The starting design was a 65-residue minibinder that laid two helices across the strands and loops of a phage tail protein.

Target sequence: MNKGSFTIGQLNSEDIQAVITSFPEITIPERKHTLNTSPVGIDRAILFDDNAYENRTIKFTVGFKPSEIVGQHIVKFLAALDTGKYVDLRLYSDENYTYQVVRTGEAEVTRKGINSTYREVAVTLSAAPYKYVYPAPTGTIGTTQTTLTNPTLSPDKPYIKITGSGAINLTINGTVYKFTGVSGSIELDSAMQNVWRVDSGVMVNENAKMAIGPFPMLKPGPNTVKLSAGTATIEMRWRTL

Starting binder: STPAEREGERLIRELQRIYQQFEPLTDSNPEVQEILDELFDVMLSGRFTAEQVRDLDRRLREAAQ

The two are predicted to dock like this:
Amino acid sequence: MNKGSFTIGQLNSEDIQAVITSFPEITIPERKHTLNTSPVGIDRAILFDDNAYENRTIKFTVGFKPSEIVGQHIVKFLAALDTGKYVDLRLYSDENYTYQVVRTGEAEVTRKGINSTYREVAVTLSAAPYKYVYPAPTGTIGTTQTTLTNPTLSPDKPYIKITGSGAINLTINGTVYKFTGVSGSIELDSAMQNVWRVDSGVMVNENAKMAIGPFPMLKPGPNTVKLSAGTATIEMRWRTL
Amino acid sequence: STPAEREGERLIRELQRIYQQFEPLTDSNPEVQEILDELFDVMLSGRFTAEQVRDLDRRLREAAQ
């Protein structure tokens, strides 16, 4: 990525004549736990751990090129952040990763010129604690067992599209995920915990077609994968703190 | 961060400082305005060197006298 550039969803900073003018500040996520005052006779606080992380904070300032349309560019920037849901952020300073962010608090707009429309906008973002390897690698799963190696220390929640017909078993690390009555294709997203097919451009829920259990995950290190029939594509959503 | 990333960050801040220093002259000095427009395009390009930054600063000082 060019210096000072960023993307928010489909919006490139170049399209709005914007540049990051301050190095983005990115916090390390806090682990969720509670320390309670110890009972009599215990020398340290009692730890209650949630096995999860708080969101991290991302802060940066964007400079906008002076022009008659600088106001439109600022509106486009804020609209890309303010969708009512998490959006994908890529920063030039960490270009191999995607953050999932929401804007928090007020955005501060500062006039930096006496005679010009030079504006800076400072934003504070709350980011999901994990950042995702960009681009997300893709692979194929066939009837011959293969290995997908998770290079991170974090479990991955993949997207998988199976193409085939009838009863199809997906085996990951010895765990069998059974799909019944597959008719052309079936898709699953372990992050969203959804199973569906697409029928004439319409998504049809198929959660009942996966007969068992929690959704598949790719553990850190090697993962064996195999189909009983058909083929699949997999999007490996490698992530790190 | 790498040394190149730290240098790029330093150069962006320097371009911004130079812009704010000379921008007050643009209402009476068209040459300063033209050089500042170039300066901002250099900043947006993300491909700038310390030599380019020094050149823009020198040209602005010359135009402002």
């Amino acid at each position: 990525m060019n210096k000072g550039s960023f993307t928010i969803g489909q919006l490139n900073s170049e399209d709005i004549q914007a540049v990051i003018t301050s190095f983005p500040e990115i916090t390390i996520p806090e682990r969720k736990h509670t320390l309670n005052t110890s009972p009599v006779g215990i020398d340290r606080a009692i730890l209650f751990d949630d096995n999860a992380y708080e969101n991290r904070t991302i802060k940066f300032t964007v400079g906008f090129k002076p022009s008659e349309i600088v106001g439109q560019h600022i509106v486009k920037f804020l609209a890309a952040l303010d969708t009512g849901k998490y959006v994908d952020l890529r920063l030039y300073s960490d270009e191999n990763y995607t953050y999932q962010v929401v804007r928090t608090g007020e955005a501060e707009v500062t006039r930096k010129g006496i005679n010009s429309t030079y504006r800076e906008v400072a934003v504070t973002l709350s980011a999901a604690p994990y950042k995702y390897v960009y681009p997300a690698p893709t692979g194929t799963i066939g009837t011959t067992q293969t290995t997908l190696t998770n290079p991170t220390l974090s479990p991955d929640k993949p997207y998988i599209k199976i193409t085939g017909s009838g009863a199809i078993n997906l085996t990951i690390n010895g765990t069998v995920y059974k799909f019944t009555g597959v008719s052309g294709s079936i898709e699953l997203d372990s992050a969203m915990q959804n199973v569906w097919r697409v029928d004439s451009g319409v998504m049809v829920n198929e959660n009942a077609k996966m007969a068992i259990g929690p959704f598949p995950m790719l553990k850190p290190g090697p993962n064996t994968v195999k189909l009983s029939a058909g083929t699949a594509t997999i999007e490996m959503r490698w992530r790190t703190l | 961060s790498t040394p190149a990333e730290r240098e790029g960050e330093r150069l962006i801040r320097e371009l911004q400082r130079i812009y704010q220093q000379f921008e007050p002259l643009t209402d009476s000095n068209p040459e300063v305005q033209e050089i500042l427009d170039e300066l901002f395009d250099v900043m947006l390009s993300g491909r700038f060197t310390a030599e380019q930054v020094r050149d823009l600063d020198r040209r602005l000082r010359e135009a402002a006298q």

On the binder's first helix, I12 rested against target K3 and T21, while Q16, Y19, E23 and T26 made hydrogen bonds along the target stretch from I114 to E120. On the second, F40, M43 and L44 covered a patch around target V19 and F64, and D41 formed a salt bridge with target K65. Below, residues belong to the binder unless marked as the target's. All structures and outcomes here were computed, so experiments might show something different.

## Variant 1: D27P, F40M

D27 had touched target N115, and F40 had lain against target F64, K65, P66 and Y118. With both mutated, the binder performed worse in prediction than the incumbent, the best design so far. It could not be placed reliably on the target. Proline tends to disrupt helices, making D27P a plausible but unproven cause.

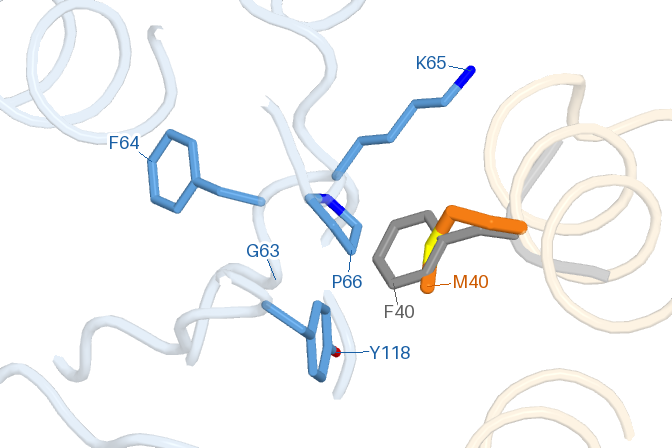
F40M, with the old side chain in gray, the new one in orange, and target G63, F64, K65, P66 and Y118 in blue. Dashes in these pictures mark polar contacts in a single prediction; the text follows the consensus of the predictions, so the two can differ.

## Variant 2: G8K, Y19T, L44Y

G8 had grazed target K3, Y19 had contacted target S116 and Y118, and L44 had sat among target Q17, A18, V19 and K65. The three mutations brought a large impairment in predicted binding. No dependable pose emerged, so contacts could not explain it.

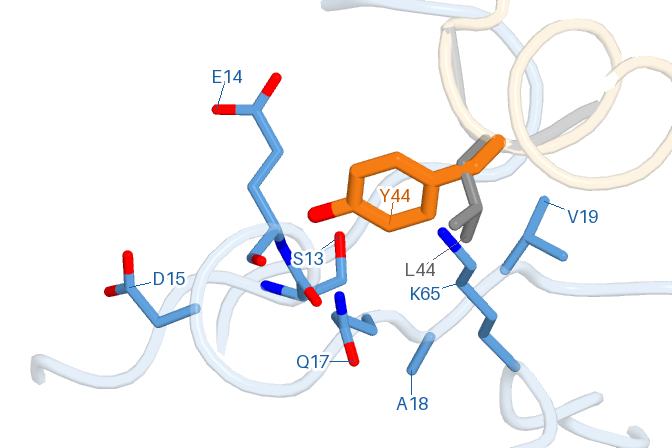
L44Y laid onto the earlier pose, near target Q17, A18, V19 and K65.

## Variant 3: Y19L

Y19 had hydrogen-bonded to target S116 and leaned on target Y118. With Y19L, the binder was expected to bind more tightly, and it became the incumbent. L19 met target T21, and D27 gained contact with target I114. In this background, the smaller side chain may have let the helix settle more comfortably.

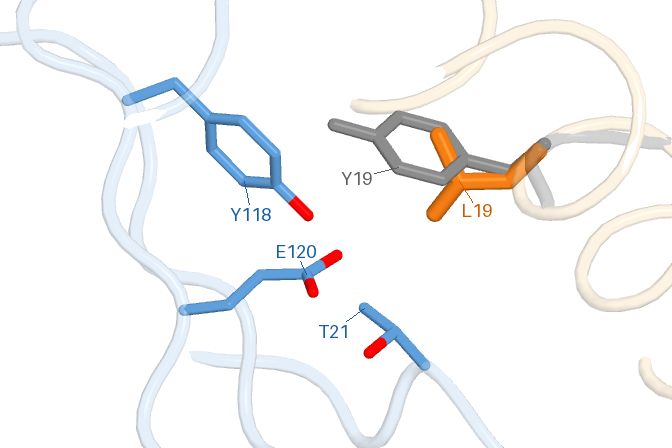
Y19L near target T21, Y118 and E120, with the old binder laid onto the new pose.

## Variant 4: E5D, G8Q, F40M

E5 had sat near the like-charged target E95, G8 had skimmed target K3, and F40 had touched target V19, G63, F64, K65 and Y118. Together the mutations were predicted to favor complex formation, and all were carried forward.

D5 stayed near target E95 but formed a salt bridge with target K3, which Q8 also contacted. M40 retained target V19 and Y118. Engaging the lysine plausibly helped, though no mutation was isolated here.

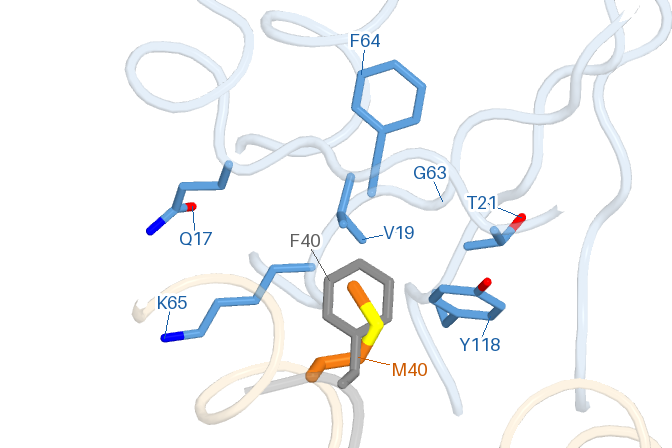
F40M among target V19, G63, F64, K65 and Y118.

## Variant 5: R13V, Q16G

R13 had rested on target F23, while Q16 had touched target T21 and hydrogen-bonded to target Y92 and the backbone of target I20. In the model, this form performed far worse than the incumbent. V13 kept its contact, but G16 lost both bonds. That loss, along with glycine's poor helix propensity, was the likelier cause.

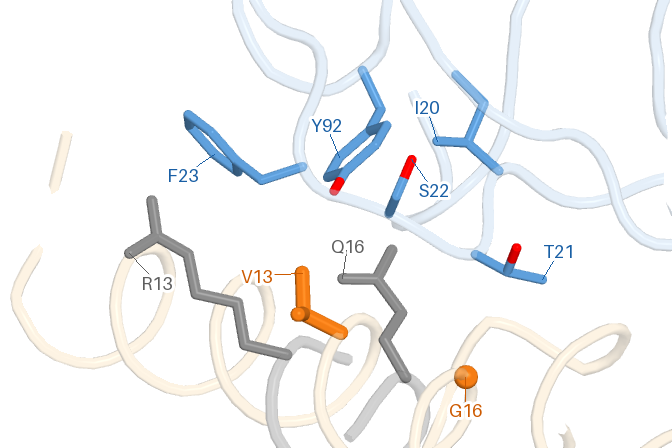
Q16G and R13V near target I20, T21, F23 and Y92.

## Variant 6: L44Y, G46Y

L44 had nestled against target Q17, A18 and K65, and the loop residue G46 had just reached target N2. Changing both to tyrosine severely impaired predicted binding and left the pose uncertain. L44Y had also been in variant 2, hinting that a ring fitted poorly there.

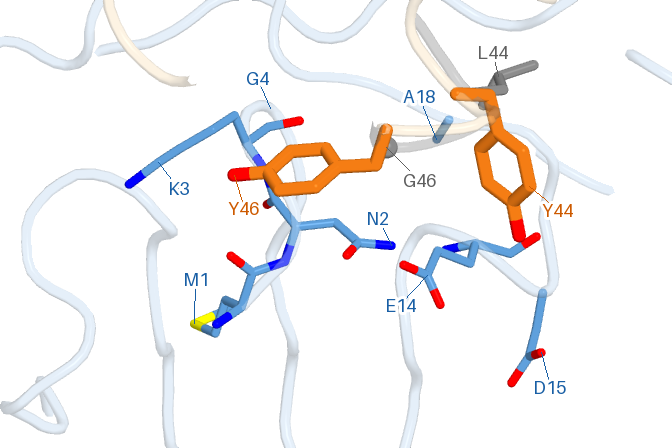
L44Y and G46Y laid onto the earlier pose, near target N2, K3 and A18.

## Variant 7: D5F, M43F, S45N

D5 had paired with target K3, M43 had touched target V19, and S45 had brushed target N2. With these mutations, the binder was expected to bind far less tightly. No trustworthy placement was found. Removing the charge at position 5 or crowding position 43 could each have contributed.

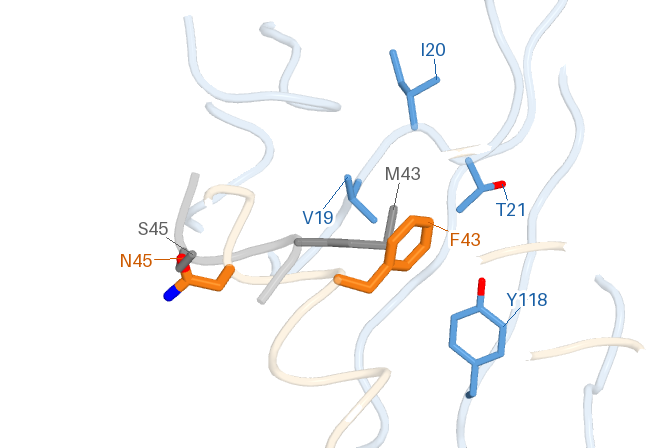
M43F and S45N, with target V19, I20, T21 and Y118.

## Variant 8: M40W, M43Y

Both methionines had contacted target V19, and M40 also reached target Y118. The pair of mutations was predicted to strongly disfavor complex formation. The pose was unresolved, but two rigid rings may have overfilled a space that flexible chains could share.

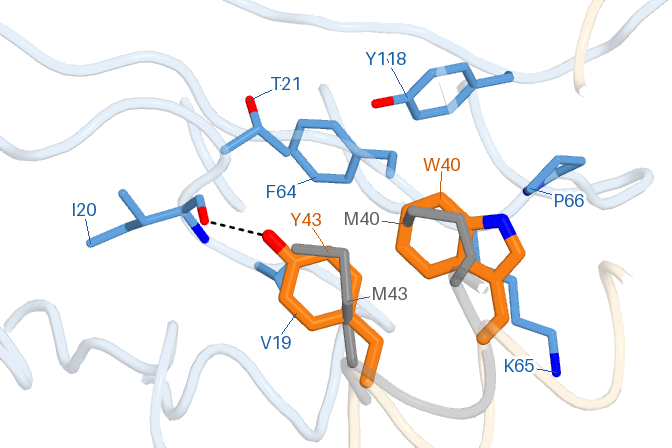
M40W and M43Y near target V19, F64, K65 and Y118.

## Variant 9: D27E, L36I

D27 had touched target G113 and hydrogen-bonded to the backbone of target I114, whereas L36 had no consistent partner. This form performed on a par with the incumbent in prediction and was not kept. E27 lost the bond, but T26 gained one to the backbone of target K112, so small shifts may have cancelled out. I36 still lacked a steady contact.

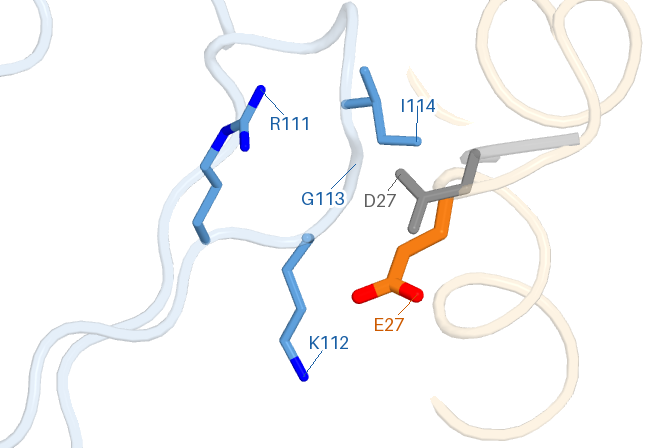
D27E beside target R111, K112, G113 and I114.

## Variant 10: I12Y, E23I

I12 had lain against target K3 and G4, and E23 had formed a salt bridge with target K112. Mutating both enhanced predicted binding, giving a new incumbent.

Y12 kept the old contacts, reached target Y92 and hydrogen-bonded to the backbone of target I20. I23 traded the salt bridge for nonpolar contact with target K112 and Y118, while T26 and D27 gained hydrogen bonds to that target loop. Either mutation, or both, could have helped.

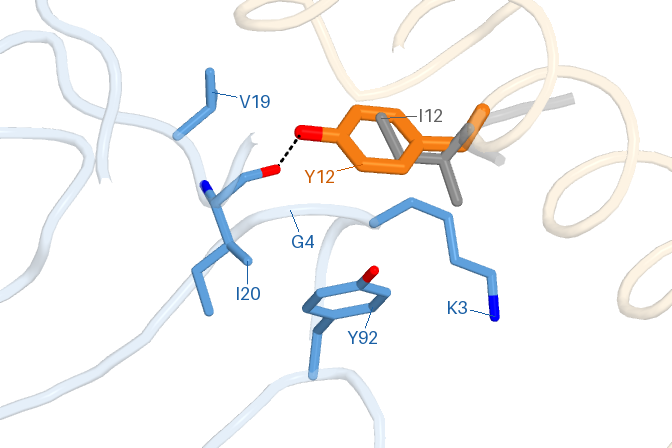
I12Y among target K3, G4, V19, I20 and Y92.

## Variant 11: Y12W

Y12 had spanned target K3, G4 and Y92 while bonding to target I20. With Y12W alone, the binder was expected to bind much less tightly. W12 touched target K3, G4 and V19 but made no hydrogen bond, and D5 and Q8 lost hold of target K3. The larger ring lacked the hydroxyl and probably displaced its neighbors too.

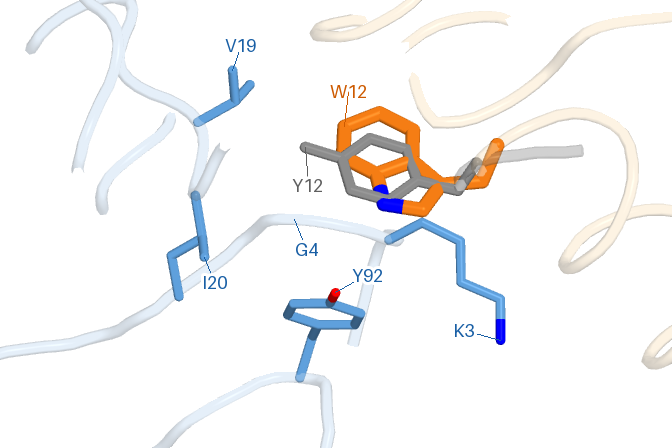
Y12W among target K3, G4, V19, I20 and Y92.

## Variant 12: T26A, L44F

T26 had hydrogen-bonded to target S116, and L44 had contacted target Q17, A18, V19 and K65. As modelled, the mutations strongly disfavored complex formation. A26 had no steady contact, and F44 no longer touched target Q17. The result fitted a dislike of rings at position 44, although the lost bond could also have mattered.

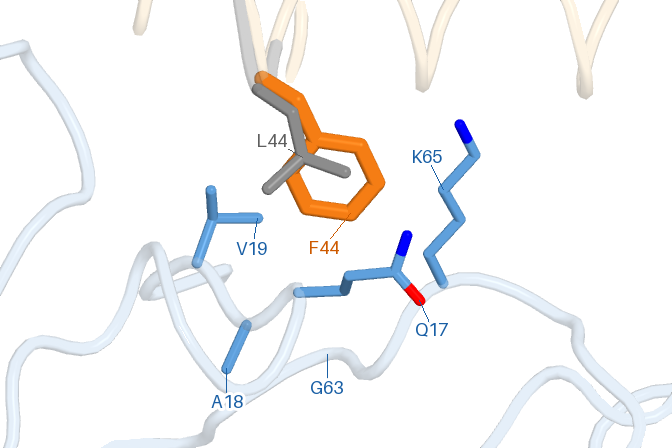
L44F near target Q17, A18, V19 and K65.

## Variant 13: Q16W, L19F, D37F

Q16 had bonded to the backbone of target I20, L19 had touched target T21 and Y118, and D37 had met target P66. The triple mutant performed far worse than the incumbent in prediction. W16 lost the bond and F19 lost target T21, while F37 added contact with target S116 and Y118. Extra aromatic surface apparently could not replace the original fit.

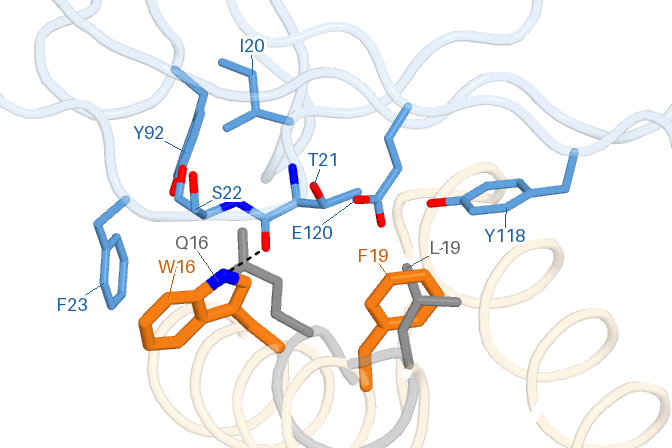
Q16W and L19F near target I20, T21, Y92 and Y118.

## Variant 14: M40F

M40 had rested against target V19, F64 and Y118. Restoring the starting phenylalanine impaired predicted binding. F40 additionally reached target G63 and K65, yet Y12, R13 and L19 lost contact with target Y92, F23 and T21, respectively. The ring seemed to gain local contact at the other helix's expense.

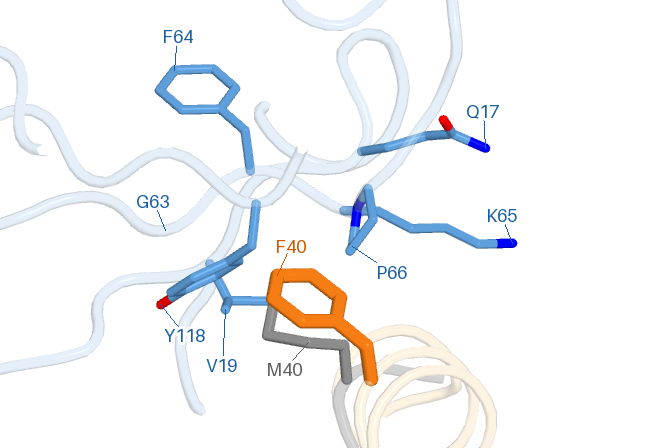
M40F among target V19, G63, F64, K65 and Y118.

## Variant 15: Q16S, Q20R, D27S

Q16 had hydrogen-bonded to target I20, Q20 to target E120, and D27 to the backbone of target I114, N115 and S116. With all three mutated, much weaker binding was expected. S16 hardly reached the target, R20 bonded to the backbone of target T21 instead, and S27 lost the side-chain bonds. The serines were probably too short.

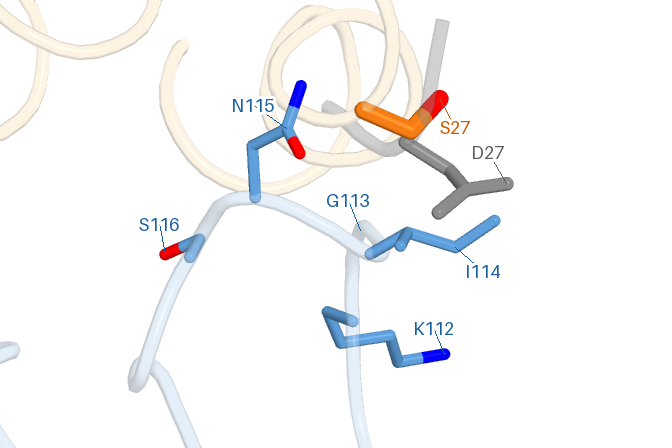
D27S beside target G113, I114, N115 and S116.

## Variant 16: Q16H, I23V

Q16 had engaged target I20 and T21, and I23 had leaned on target K112 and Y118. The mutations were predicted to disfavor complex formation markedly. V23 kept both partners, whereas H16 bonded to the backbone of target T21 in place of target I20. Contacts from Q8, R13 and L19 also fell away, suggesting that histidine had shifted the helix.

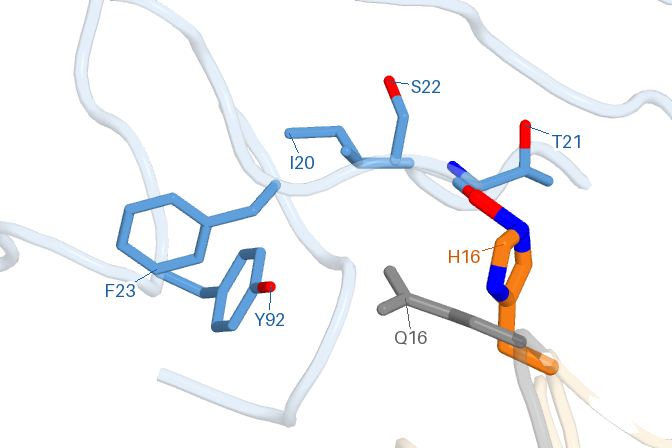
Q16H near target I20, T21, S22 and Y92.

## Variant 17: Y12F, T26A

Y12 had hydrogen-bonded to the backbone of target I20, and T26 to target S116. The form lacking both hydroxyls performed worse than the incumbent in the model. F12 still touched target K3, G4 and Y92, but both bonds were gone. At least one probably mattered, though this variant could not say which.

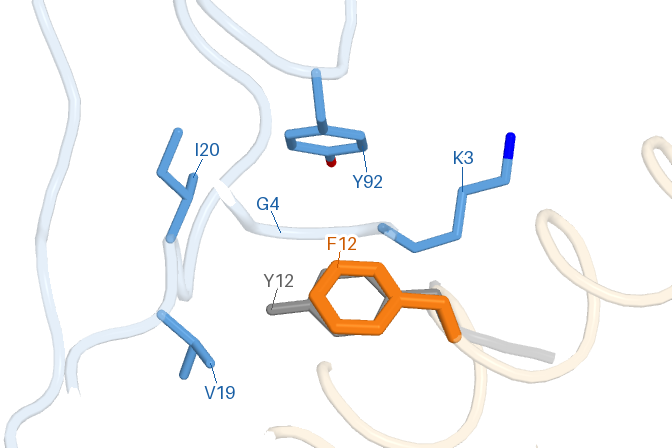
Y12F among target K3, G4, I20 and Y92.

## Variant 18: L19Y, D37M

L19 had contacted target T21 and Y118, and D37 had touched target P66. These mutations enhanced predicted binding, and both were kept. Y19 lay against target T21 and hydrogen-bonded to target E120, while Q20 switched to the backbone of target T21. M37 retained target P66, and its backbone bonded to target Y118.

Tyrosine, removed in variant 3, thus returned with different partners. The intervening mutations may have changed what suited position 19, or D37M may have supplied the gain.

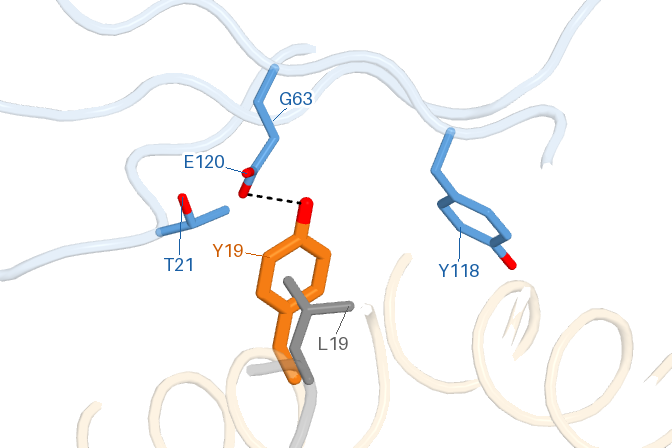
L19Y near target T21, G63, Y118 and E120.

## The resulting design

Variant 18 was the best overall, with predicted binding far better than that of the start. It carried E5D, G8Q, I12Y, E23I, D37M and F40M.

Final binder: STPADREQERLYRELQRIYQQFIPLTDSNPEVQEILMELMDVMLSGRFTAEQVRDLDRRLREAAQ

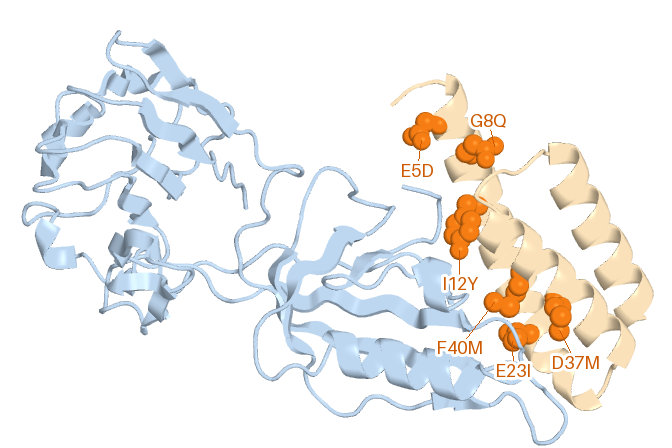
The final complex, with the target in pale blue, the binder in pale orange, and side chains that differ from the start as orange spheres.

On the first helix, the predictions favored side chains able to hydrogen-bond to the backbone of target I20: tyrosine at 12 and glutamine at 16. Every variant that replaced Q16 fared far worse, although each carried other mutations. The better designs also placed acidic and polar residues (D5, Q8, E9) around target K3, and a nonpolar I23 against target K112 and Y118. Position 19 accepted leucine or tyrosine, apparently depending on its surroundings.

On the second helix, the predictions favored nonpolar side chains without rings: M37 at target P66, and M40, M43 and L44 over the patch formed by target V19, F64 and K65, with D41 pairing with that lysine. They argued against tryptophan at 12 and phenylalanine at 40, each tested alone. Less directly, they argued against rings at 43 and 44, alanine at 26, and helix-disrupting residues at 16 or 27.